# Heavy- and light-chain mutations in an antibody against a phage tail assembly protein

The target is a bacterial phage tail assembly protein, and the binder is an antibody Fv, each chain numbered sequentially as shown.

Target: MEPIVITLKHPIEIGDEKVEKLTIKRRATAKDLRCMDQEKGEIAKSAALLARLAEVPVSWVDQMDAADFTVAAEVVGSFLS

Starting antibody: VH: EVKLLESGPGLVQPSQTLSLTCTVSGFLLFLSTVSWVRQPPGKGLEWIAAIQAVGKTRYNSALKSRLSINRDTSKSQVFLKMNSLQTEDTAIYFCTRLNRLRNTPYWGPGTMVTVSS VL: DIQMTQSPPSLSASLGDKVTITCQASQDVGKWLAWYQQKPGKAPRQLIRYGSSLNLGTPSRFSGSGSGRDFSFSISNVASEDIASYYCLQLYSLFTFGAGTKLEIK

Backbone model:
Amino acid sequence: MEPIVITLKHPIEIGDEKVEKLTIKRRATAKDLRCMDQEKGEIAKSAALLARLAEVPVSWVDQMDAADFTVAAEVVGSFLS
Amino acid sequence: EVKLLESGPGLVQPSQTLSLTCTVSGFLLFLSTVSWVRQPPGKGLEWIAAIQAVGKTRYNSALKSRLSINRDTSKSQVFLKMNSLQTEDTAIYFCTRLNRLRNTPYWGPGTMVTVSS
Amino acid sequence: DIQMTQSPPSLSASLGDKVTITCQASQDVGKWLAWYQQKPGKAPRQLIRYGSSLNLGTPSRFSGSGSGRDFSFSISNVASEDIASYYCLQLYSLFTFGAGTKLEIK
Repeated sequence: MEPIVITLKHPIEIGDEKVEKLTIKRRATAKDLRCMDQEKGEIAKSAALLARLAEVPVSWVDQMDAADFTVAAEVVGSFLS
Repeated sequence: EVKLLESGPGLVQPSQTLSLTCTVSGFLLFLSTVSWVRQPPGKGLEWIAAIQAVGKTRYNSALKSRLSINRDTSKSQVFLKMNSLQTEDTAIYFCTRLNRLRNTPYWGPGTMVTVSS
Repeated sequence: DIQMTQSPPSLSASLGDKVTITCQASQDVGKWLAWYQQKPGKAPRQLIRYGSSLNLGTPSRFSGSGSGRDFSFSISNVASEDIASYYCLQLYSLFTFGAGTKLEIK
């Protein structure tokens, strides 16, 4: 599967570093999907799955601009079908 | 295994409110954009509304004042309401998953809505 | 909203012809344009995505080109099963279909 790069319109700042993109390199497995079972609410479930597939801490996802998060969540959703 | 299926009233009278339901399966609704697209008989396709992954709603600006889109992700359903129906709203209404990045087209078969007194 | 101007509104072709349909966007949409085929009584079927990429199952006689504001769609070696209406769709900002092109075979 070819990776999908999500370029953030609003980079997030982690320490002195700017994060300008997230990369989704693989399709989700059933194990990946279970990460959502521990969350309450659709936004929390979306953030958990995005963090897992992008291989970043959920705290990075929590700092994303809402518009960037919406784009990223849809990219993640597209891998589930 | 992805499916979308529209249901609606068939025949409605002018000035009434249209209520349509799209029932989906095979994908997670809260991570997807689902749109309504209509087509008057013999005419072209018109996108009218969408609800995006995080619940953000979008509307065709010409119709926005009459439209409301909602969803119930626990029932895998998307709902469209259109107020103040007129005969020009007669169309086949499709629900579709428009996927900008994947372009895997998933369309329902459509449901005919006739607005007539 | 972005307007899409599609032409021509109708085409009549002989089997084996090459036909070309164009769409012009009211603003730059990059390559965020798809082409759809719709046969009577059926839901639309996407043939081409991202301006020029053929979807799985789209015959190679279909092609798309362009970026920005000006896009073309062509059918080489037109066959009887190509009788349909064709629509462009921009996906850059919201969604806008072109008005459609009805293809008939002489």

All structures and outcomes here are computed; nothing has been measured in an assay.

Design 1. The starting antibody is the first incumbent. What happens with Phe30Asn/Val54Leu, one mutation in heavy CDR-H1 and one in CDR-H2?

Prediction: this design is a far poorer predicted binder, so the incumbent stays. In the incumbent, heavy Phe30 packs against the target's Glu42 and Lys45, and heavy Val54 against its Phe69 and Thr70. The new complex is not modelled reliably enough to read replacement contacts, so the loss cannot be assigned to either mutation.

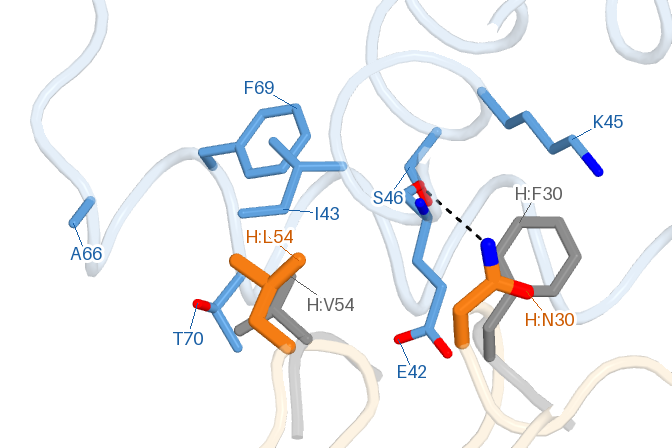
Close-up of heavy Phe30Asn and Val54Leu near target residues Glu42, Lys45, Phe69 and Thr70, with the old side chains gray, the new ones orange and the target's residues blue. Dashes in these pictures mark polar contacts in a single prediction; the text counts only contacts that most of the models share.

Design 2. Starting again from the original antibody, what does Phe30Asn/Thr33Leu do, with both mutations in heavy CDR-H1?

Prediction: the pair is disfavored by the calculation, and the incumbent is kept. Heavy Thr33 begins with a hydrogen bond to the target's Glu74, and heavy Phe30 with its packing on Glu42 and Lys45. Leucine cannot make a side-chain hydrogen bond, which may contribute, but the new placement is again too uncertain to show what replaces these contacts.

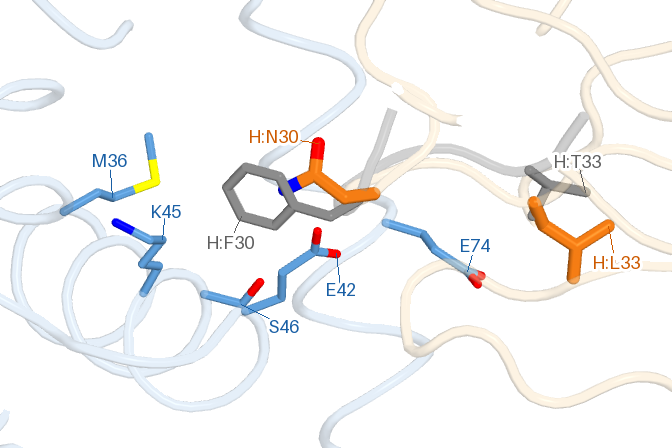
Close-up of heavy Phe30Asn and Thr33Leu near target residues Glu42, Lys45 and Glu74.

Design 3. Would larger side chains at two of these positions help, as in heavy Phe30Arg/Val54Trp?

Prediction: binding is predicted to be much weaker, and the original antibody remains the incumbent. The contacts at stake are those of Phe30 with the target's Glu42 and Lys45, and of Val54 with its Phe69 and Thr70. No dependable new contacts can be read. One inference is that tryptophan is too bulky for the place valine occupies, though the two mutations are not separated.

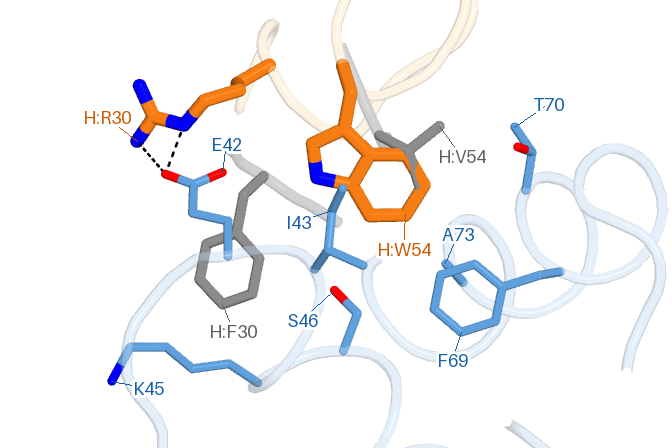
Close-up of heavy Phe30Arg and Val54Trp near target residues Glu42, Lys45, Phe69 and Thr70.

Design 4. Three heavy-chain mutations come together: Leu28Phe/Thr33Leu in CDR-H1 and Val54Leu in CDR-H2. How does this design compare with the original?

Prediction: it is a better predicted binder and becomes the incumbent, so all three mutations are carried forward. Residue 28 packs on the target's Leu80 before, and on both Met36 and Leu80 after. Leu33 gives up threonine's hydrogen bond to Glu74 but packs on that residue, while Leu54 keeps Phe69 and exchanges Thr70 for Ile43. Heavy Gln52 now packs on Thr70, and the Asn99 side chain hydrogen-bonds to the backbone of Glu74. Larger hydrophobic side chains probably suit this surface, but the credit belongs to the group.

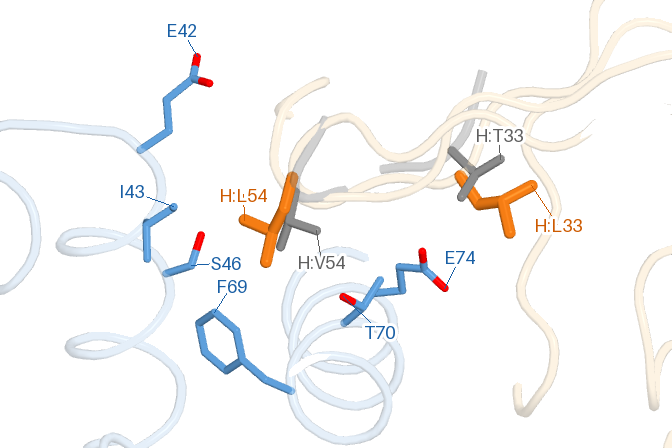
Close-up of heavy Thr33Leu and Val54Leu near target residues Ile43, Phe69, Thr70 and Glu74.

Design 5. With those three mutations in place, what does Phe30Asn in CDR-H1 do when joined by Pro105Leu in CDR-H3?

Prediction: the design is favored by the calculation and is the new incumbent, carrying both mutations. Heavy Phe30 packs on the target's Glu42 and Lys45; Asn30 packs on Glu42 and hydrogen-bonds to it. A polar side chain plausibly suits this acidic neighbor. Residue 105 has no lasting contact before or after. Elsewhere, heavy Arg97 gains a hydrogen bond to the backbone of Gly77 and Arg100 packs on Glu74 and Val75, while contacts from Thr73, Asn99 and Leu101 are lost.

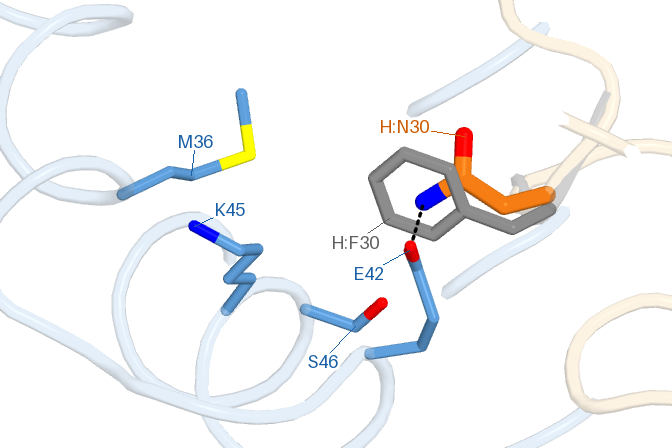
Close-up of heavy Phe30Asn near target residues Met36, Glu42, Lys45 and Ser46.

Design 6. What if two CDR-H3 arginines are cut down, as in heavy Arg97Gly/Arg100Ala?

Prediction: the pair is predicted to be strongly deleterious, and the incumbent stands. Arg97 hydrogen-bonds to the target's Ser81 and to the backbone of Gly77; Gly97 has no lasting contact. Arg100 forms a salt bridge with Glu74 and packs on Val71, Glu74 and Val75. Ala100 keeps the last two packing contacts and its own backbone hydrogen bond to Ser78. Losing positive charge beside an acidic residue is a likely cost, though the two mutations are not tested apart.

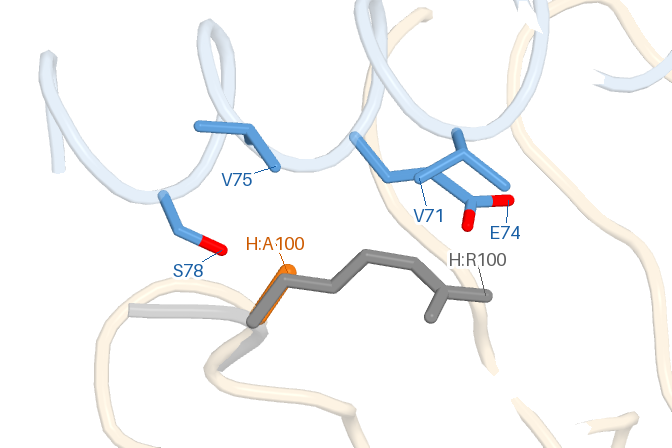
Close-up of heavy Arg100Ala near target residues Val71, Glu74, Val75 and Ser78.

Design 7. How does the incumbent respond to three charged side chains, heavy Leu33Glu in CDR-H1 and Gln52Lys/Thr57Lys in CDR-H2?

Prediction: this design is predicted to bind more weakly and is set aside. Leu33 packs on the target's Glu74, whereas Glu33 places a second negative charge near it, so repulsion is a reasonable inference. Lys52 still packs on Thr70, as glutamine does, and residue 57 makes no steady contact either way. Leu101 regains packing on Val75, without rescuing the design.

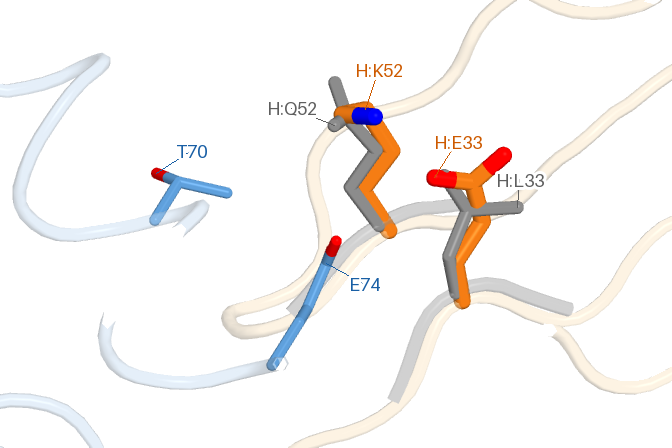
Close-up of heavy Leu33Glu and Gln52Lys near target residues Thr70 and Glu74.

Design 8. Can hydrophobic or aromatic character serve better in CDR-H3, with heavy Asn99Tyr/Arg100Ile?

Prediction: binding is predicted to be badly impaired, so the incumbent is unchanged. Tyr99 packs on the target's Ser78, which Asn99 only grazes. Ile100 keeps packing on Val75 and its backbone hydrogen bond to Ser78, but loses arginine's salt bridge with Glu74 and its packing on Val71 and Glu74. The missing charge pair may outweigh the tyrosine's added contact.

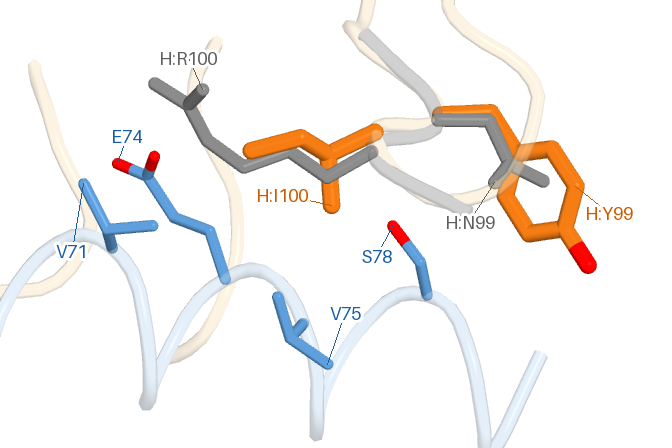
Close-up of heavy Asn99Tyr and Arg100Ile near target residues Val71, Glu74, Val75 and Ser78.

Design 9. What follows from heavy Gln52Asp in CDR-H2 together with light Leu94Gly in CDR-L3?

Prediction: this is a better predicted binder and the next incumbent, with both mutations carried forward. Asp52 still packs on the target's Thr70, but its negative charge lies close to Glu74, which on simple charge grounds should not help. Light residue 94 has no steady contact before or after. New contacts appear in CDR-H1: backbone hydrogen bonds from Gly26 to Ser81 and from Asn30 to Ser46, and Phe28 packing on Met36. Why these mutations would bring them about is not clear from the contacts.

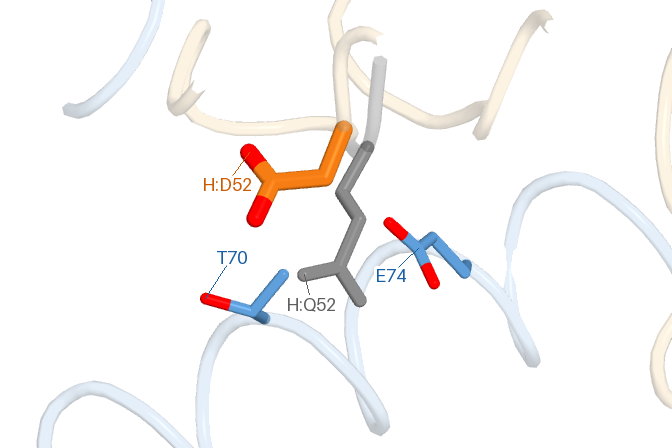
Close-up of heavy Gln52Asp near target residues Thr70 and Glu74.

Design 10. Consider heavy Leu31Phe/Leu54Glu/Leu101Gly, one mutation in each heavy CDR. Is the incumbent displaced?

Prediction: no; the trio is heavily disfavored by the calculation. Phe31 touches more of the target than Leu31, adding Met36, Leu49 and Leu80. Glu54 keeps packing on Phe69 and Thr70 and adds a hydrogen bond to Thr70. Leu101, however, packs on Ile4, Val75, Ser78 and Phe79, and Gly101 retains only a backbone hydrogen bond to Ser78. Glycine's missing side chain is a plausible cause, but not an isolated one.

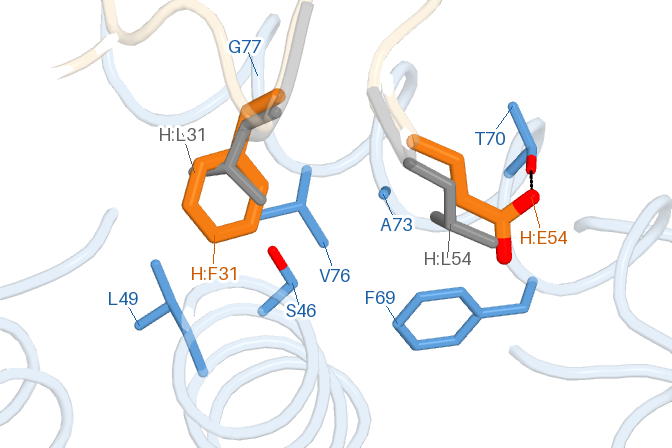
Close-up of heavy Leu31Phe and Leu54Glu near target residues Ser46, Leu49, Phe69, Thr70, Ala73, Val76 and Gly77.

Design 11. What does the incumbent gain or lose through heavy Leu31Met/Leu33Lys in CDR-H1?

Prediction: the pair is predicted to impair binding, and neither mutation is kept. Leu31 packs on the target's Ser46, Ala73, Val76 and Gly77; Met31 holds the last two, adds Leu49 and loses the others. Lys33 touches Glu74 only marginally, as leucine does, and forms no salt bridge. Asn30 gains hydrogen bonds to Glu42, but Gly26, Thr73 and Asn99 lose contacts. Methionine's flexibility may make it a looser fit than leucine.

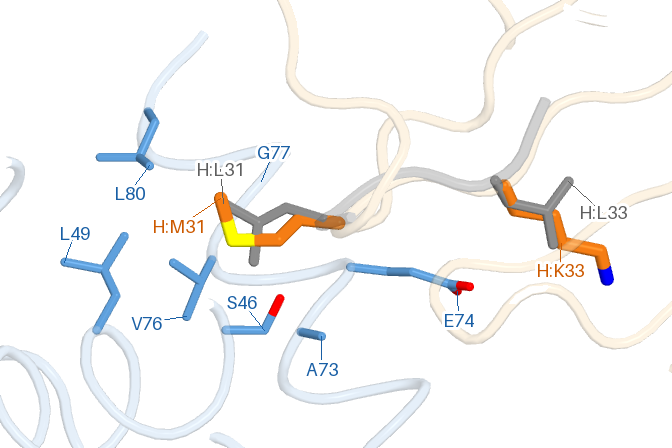
Close-up of heavy Leu31Met and Leu33Lys near target residues Ser46, Leu49, Ala73, Glu74, Val76 and Gly77.

Design 12. How does heavy Phe27Leu/Leu54Thr/Leu101Pro, again spread over the three heavy CDRs, compare with the incumbent?

Prediction: it is a poorer predicted binder, and the incumbent holds. Pro101 keeps leucine's packing on the target's Val75 and Ser78 but loses Ile4 and Phe79. Thr54 still packs on Phe69 and Thr70, while residue 27 loses a marginal contact with Ser81. The reduced hydrophobic contact at 101 may matter most, though the mutations are not separated.

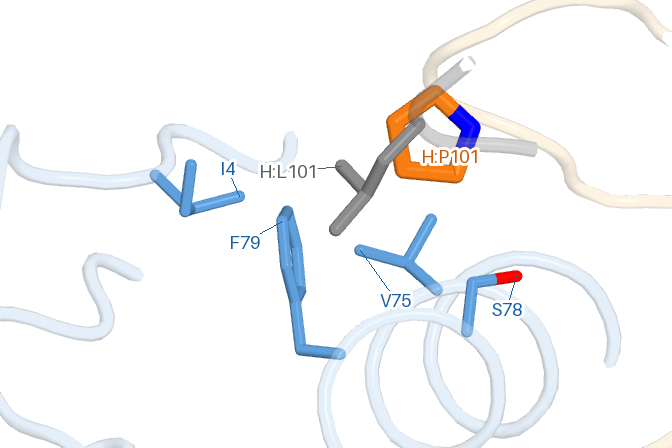
Close-up of heavy Leu101Pro near target residues Ile4, Val75, Ser78 and Phe79.

Design 13. Now take heavy Thr57Pro in CDR-H2 with Leu98Phe/Thr104Val in CDR-H3. What is their combined effect?

Prediction: together they are predicted to be beneficial, and all three join the incumbent. Their own contacts do not explain it: residues 57 and 104 have no steady contact with the target, and residue 98 only grazes Ser78 before and after. Nearby, the Asn99 side chain gains a hydrogen bond to the backbone of Ser78, while Arg100 loses packing on Glu74 but keeps its salt bridge. An indirect effect on loop shape is possible, but unproven.

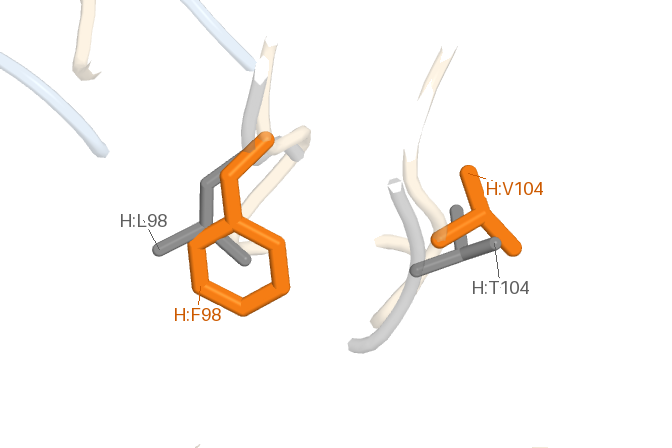
Close-up of heavy Leu98Phe and Thr104Val, with no target residue close enough to be drawn.

Design 14. What happens with heavy Phe28Ser/Asn30Phe in CDR-H1 and light Trp32Glu in CDR-L1?

Prediction: this design is predicted to bind far more weakly, leaving the incumbent in place. Phe28 packs on the target's Met36 and Leu80; Ser28 has no steady contact. Phe30 packs on Met36, Glu42 and Lys45, but loses asparagine's side-chain and backbone hydrogen bonds to Ser46. Light residue 32 touches nothing steadily in either version. Serine is probably too small and polar to replace phenylalanine at 28, although the group is tested only as a whole.

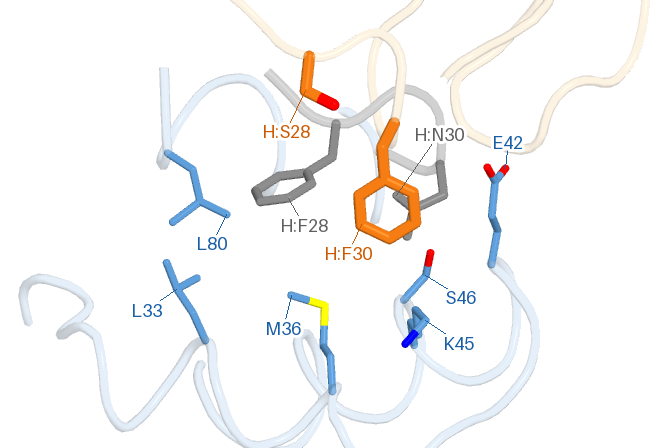
Close-up of heavy Phe28Ser and Asn30Phe near target residues Met36, Glu42, Lys45, Ser46 and Leu80.

Design 15. Is there a difference when heavy Leu54Ile in CDR-H2 is combined with Arg100Asn/Tyr106Phe in CDR-H3?

Prediction: the combination is predicted to be essentially neutral, so the incumbent is retained without these mutations. Ile54 packs on the target's Phe69 and Thr70 just as leucine does, and residue 106 only grazes Ser81 in both. Asn100 loses arginine's salt bridge with Glu74 and packing on Val71, but packs on Glu74 and adds a side-chain hydrogen bond to Ser78. That polar contact may offset the lost charge pair.

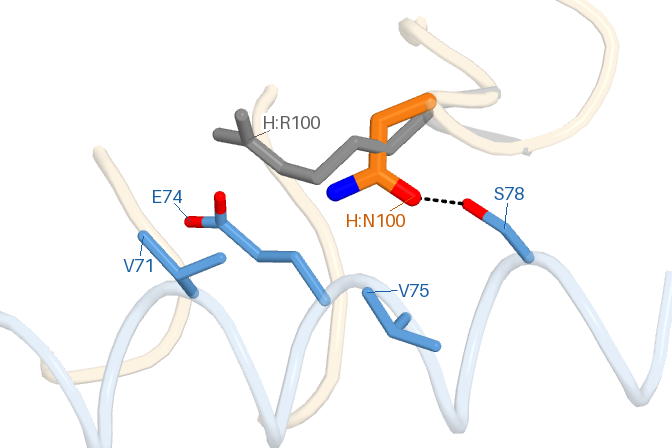
Close-up of heavy Arg100Asn near target residues Val71, Glu74, Val75 and Ser78.

Design 16. Finally, what do smaller hydrophobic side chains do in CDR-H1, with heavy Asn30Val/Leu33Ala?

Prediction: the pair is predicted to be deleterious, and the incumbent is not replaced. Val30 keeps the packing on the target's Glu42 and the backbone hydrogen bond to Ser46, but loses asparagine's side-chain hydrogen bond to Ser46. Ala33 grazes Glu74 much as leucine does. The lost polar contact at 30 is the likelier reason, as an inference.

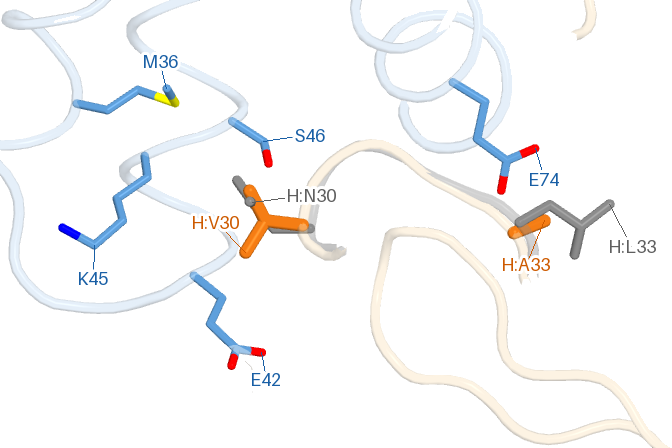
Close-up of heavy Asn30Val and Leu33Ala near target residues Glu42, Ser46 and Glu74.

The overall best is Design 13, a far better predicted binder than the starting antibody. It carries heavy Leu28Phe/Phe30Asn/Thr33Leu/Gln52Asp/Val54Leu/Thr57Pro/Leu98Phe/Thr104Val/Pro105Leu and light Leu94Gly.

Best antibody: VH: EVKLLESGPGLVQPSQTLSLTCTVSGFFLNLSLVSWVRQPPGKGLEWIAAIDALGKPRYNSALKSRLSINRDTSKSQVFLKMNSLQTEDTAIYFCTRFNRLRNVLYWGPGTMVTVSS VL: DIQMTQSPPSLSASLGDKVTITCQASQDVGKWLAWYQQKPGKAPRQLIRYGSSLNLGTPSRFSGSGSGRDFSFSISNVASEDIASYYCLQLYSGFTFGAGTKLEIK

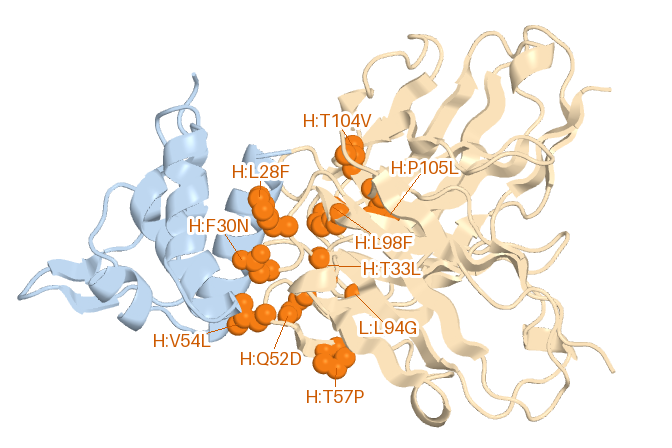
The whole final complex, with the target pale blue, the binder pale orange and the side chains that differ from the start shown as orange spheres.

What this target wants from a binder

The predictions favor a heavy-chain interface. In CDR-H1, they favor phenylalanine at 28, against Met36 and Leu80, and leucine at 31, against Ser46, Ala73, Val76 and Gly77. At 30, asparagine suits Glu42 and Ser46, but only in the company of the Design 4 mutations; it appears in two weaker designs before them. Uncharged leucine at 33 is the safer choice near Glu74, since glutamate, lysine and alanine there all occur in weaker designs.

In CDR-H2, a mid-sized hydrophobic side chain at 54 suits Phe69 and Thr70: leucine is in the best design, and isoleucine is in one that matches it. Aspartate at 52 is accepted despite nearby Glu74, for reasons the contacts leave open.

In CDR-H3, arginine at 97 reaches Gly77 and Ser81, and arginine at 100 pairs with Glu74. Asparagine at 100 appears in an equal design, so a polar side chain may suffice there, whereas alanine and isoleucine appear in much weaker ones. Leucine at 101 fills the hydrophobic patch of Ile4, Val75 and Phe79.

The predictions advise against shrinking 28 or 101, and against removing the polar reach of 97 and 100. Most mutations are tested in groups, so these are preferences to test singly, not settled rules.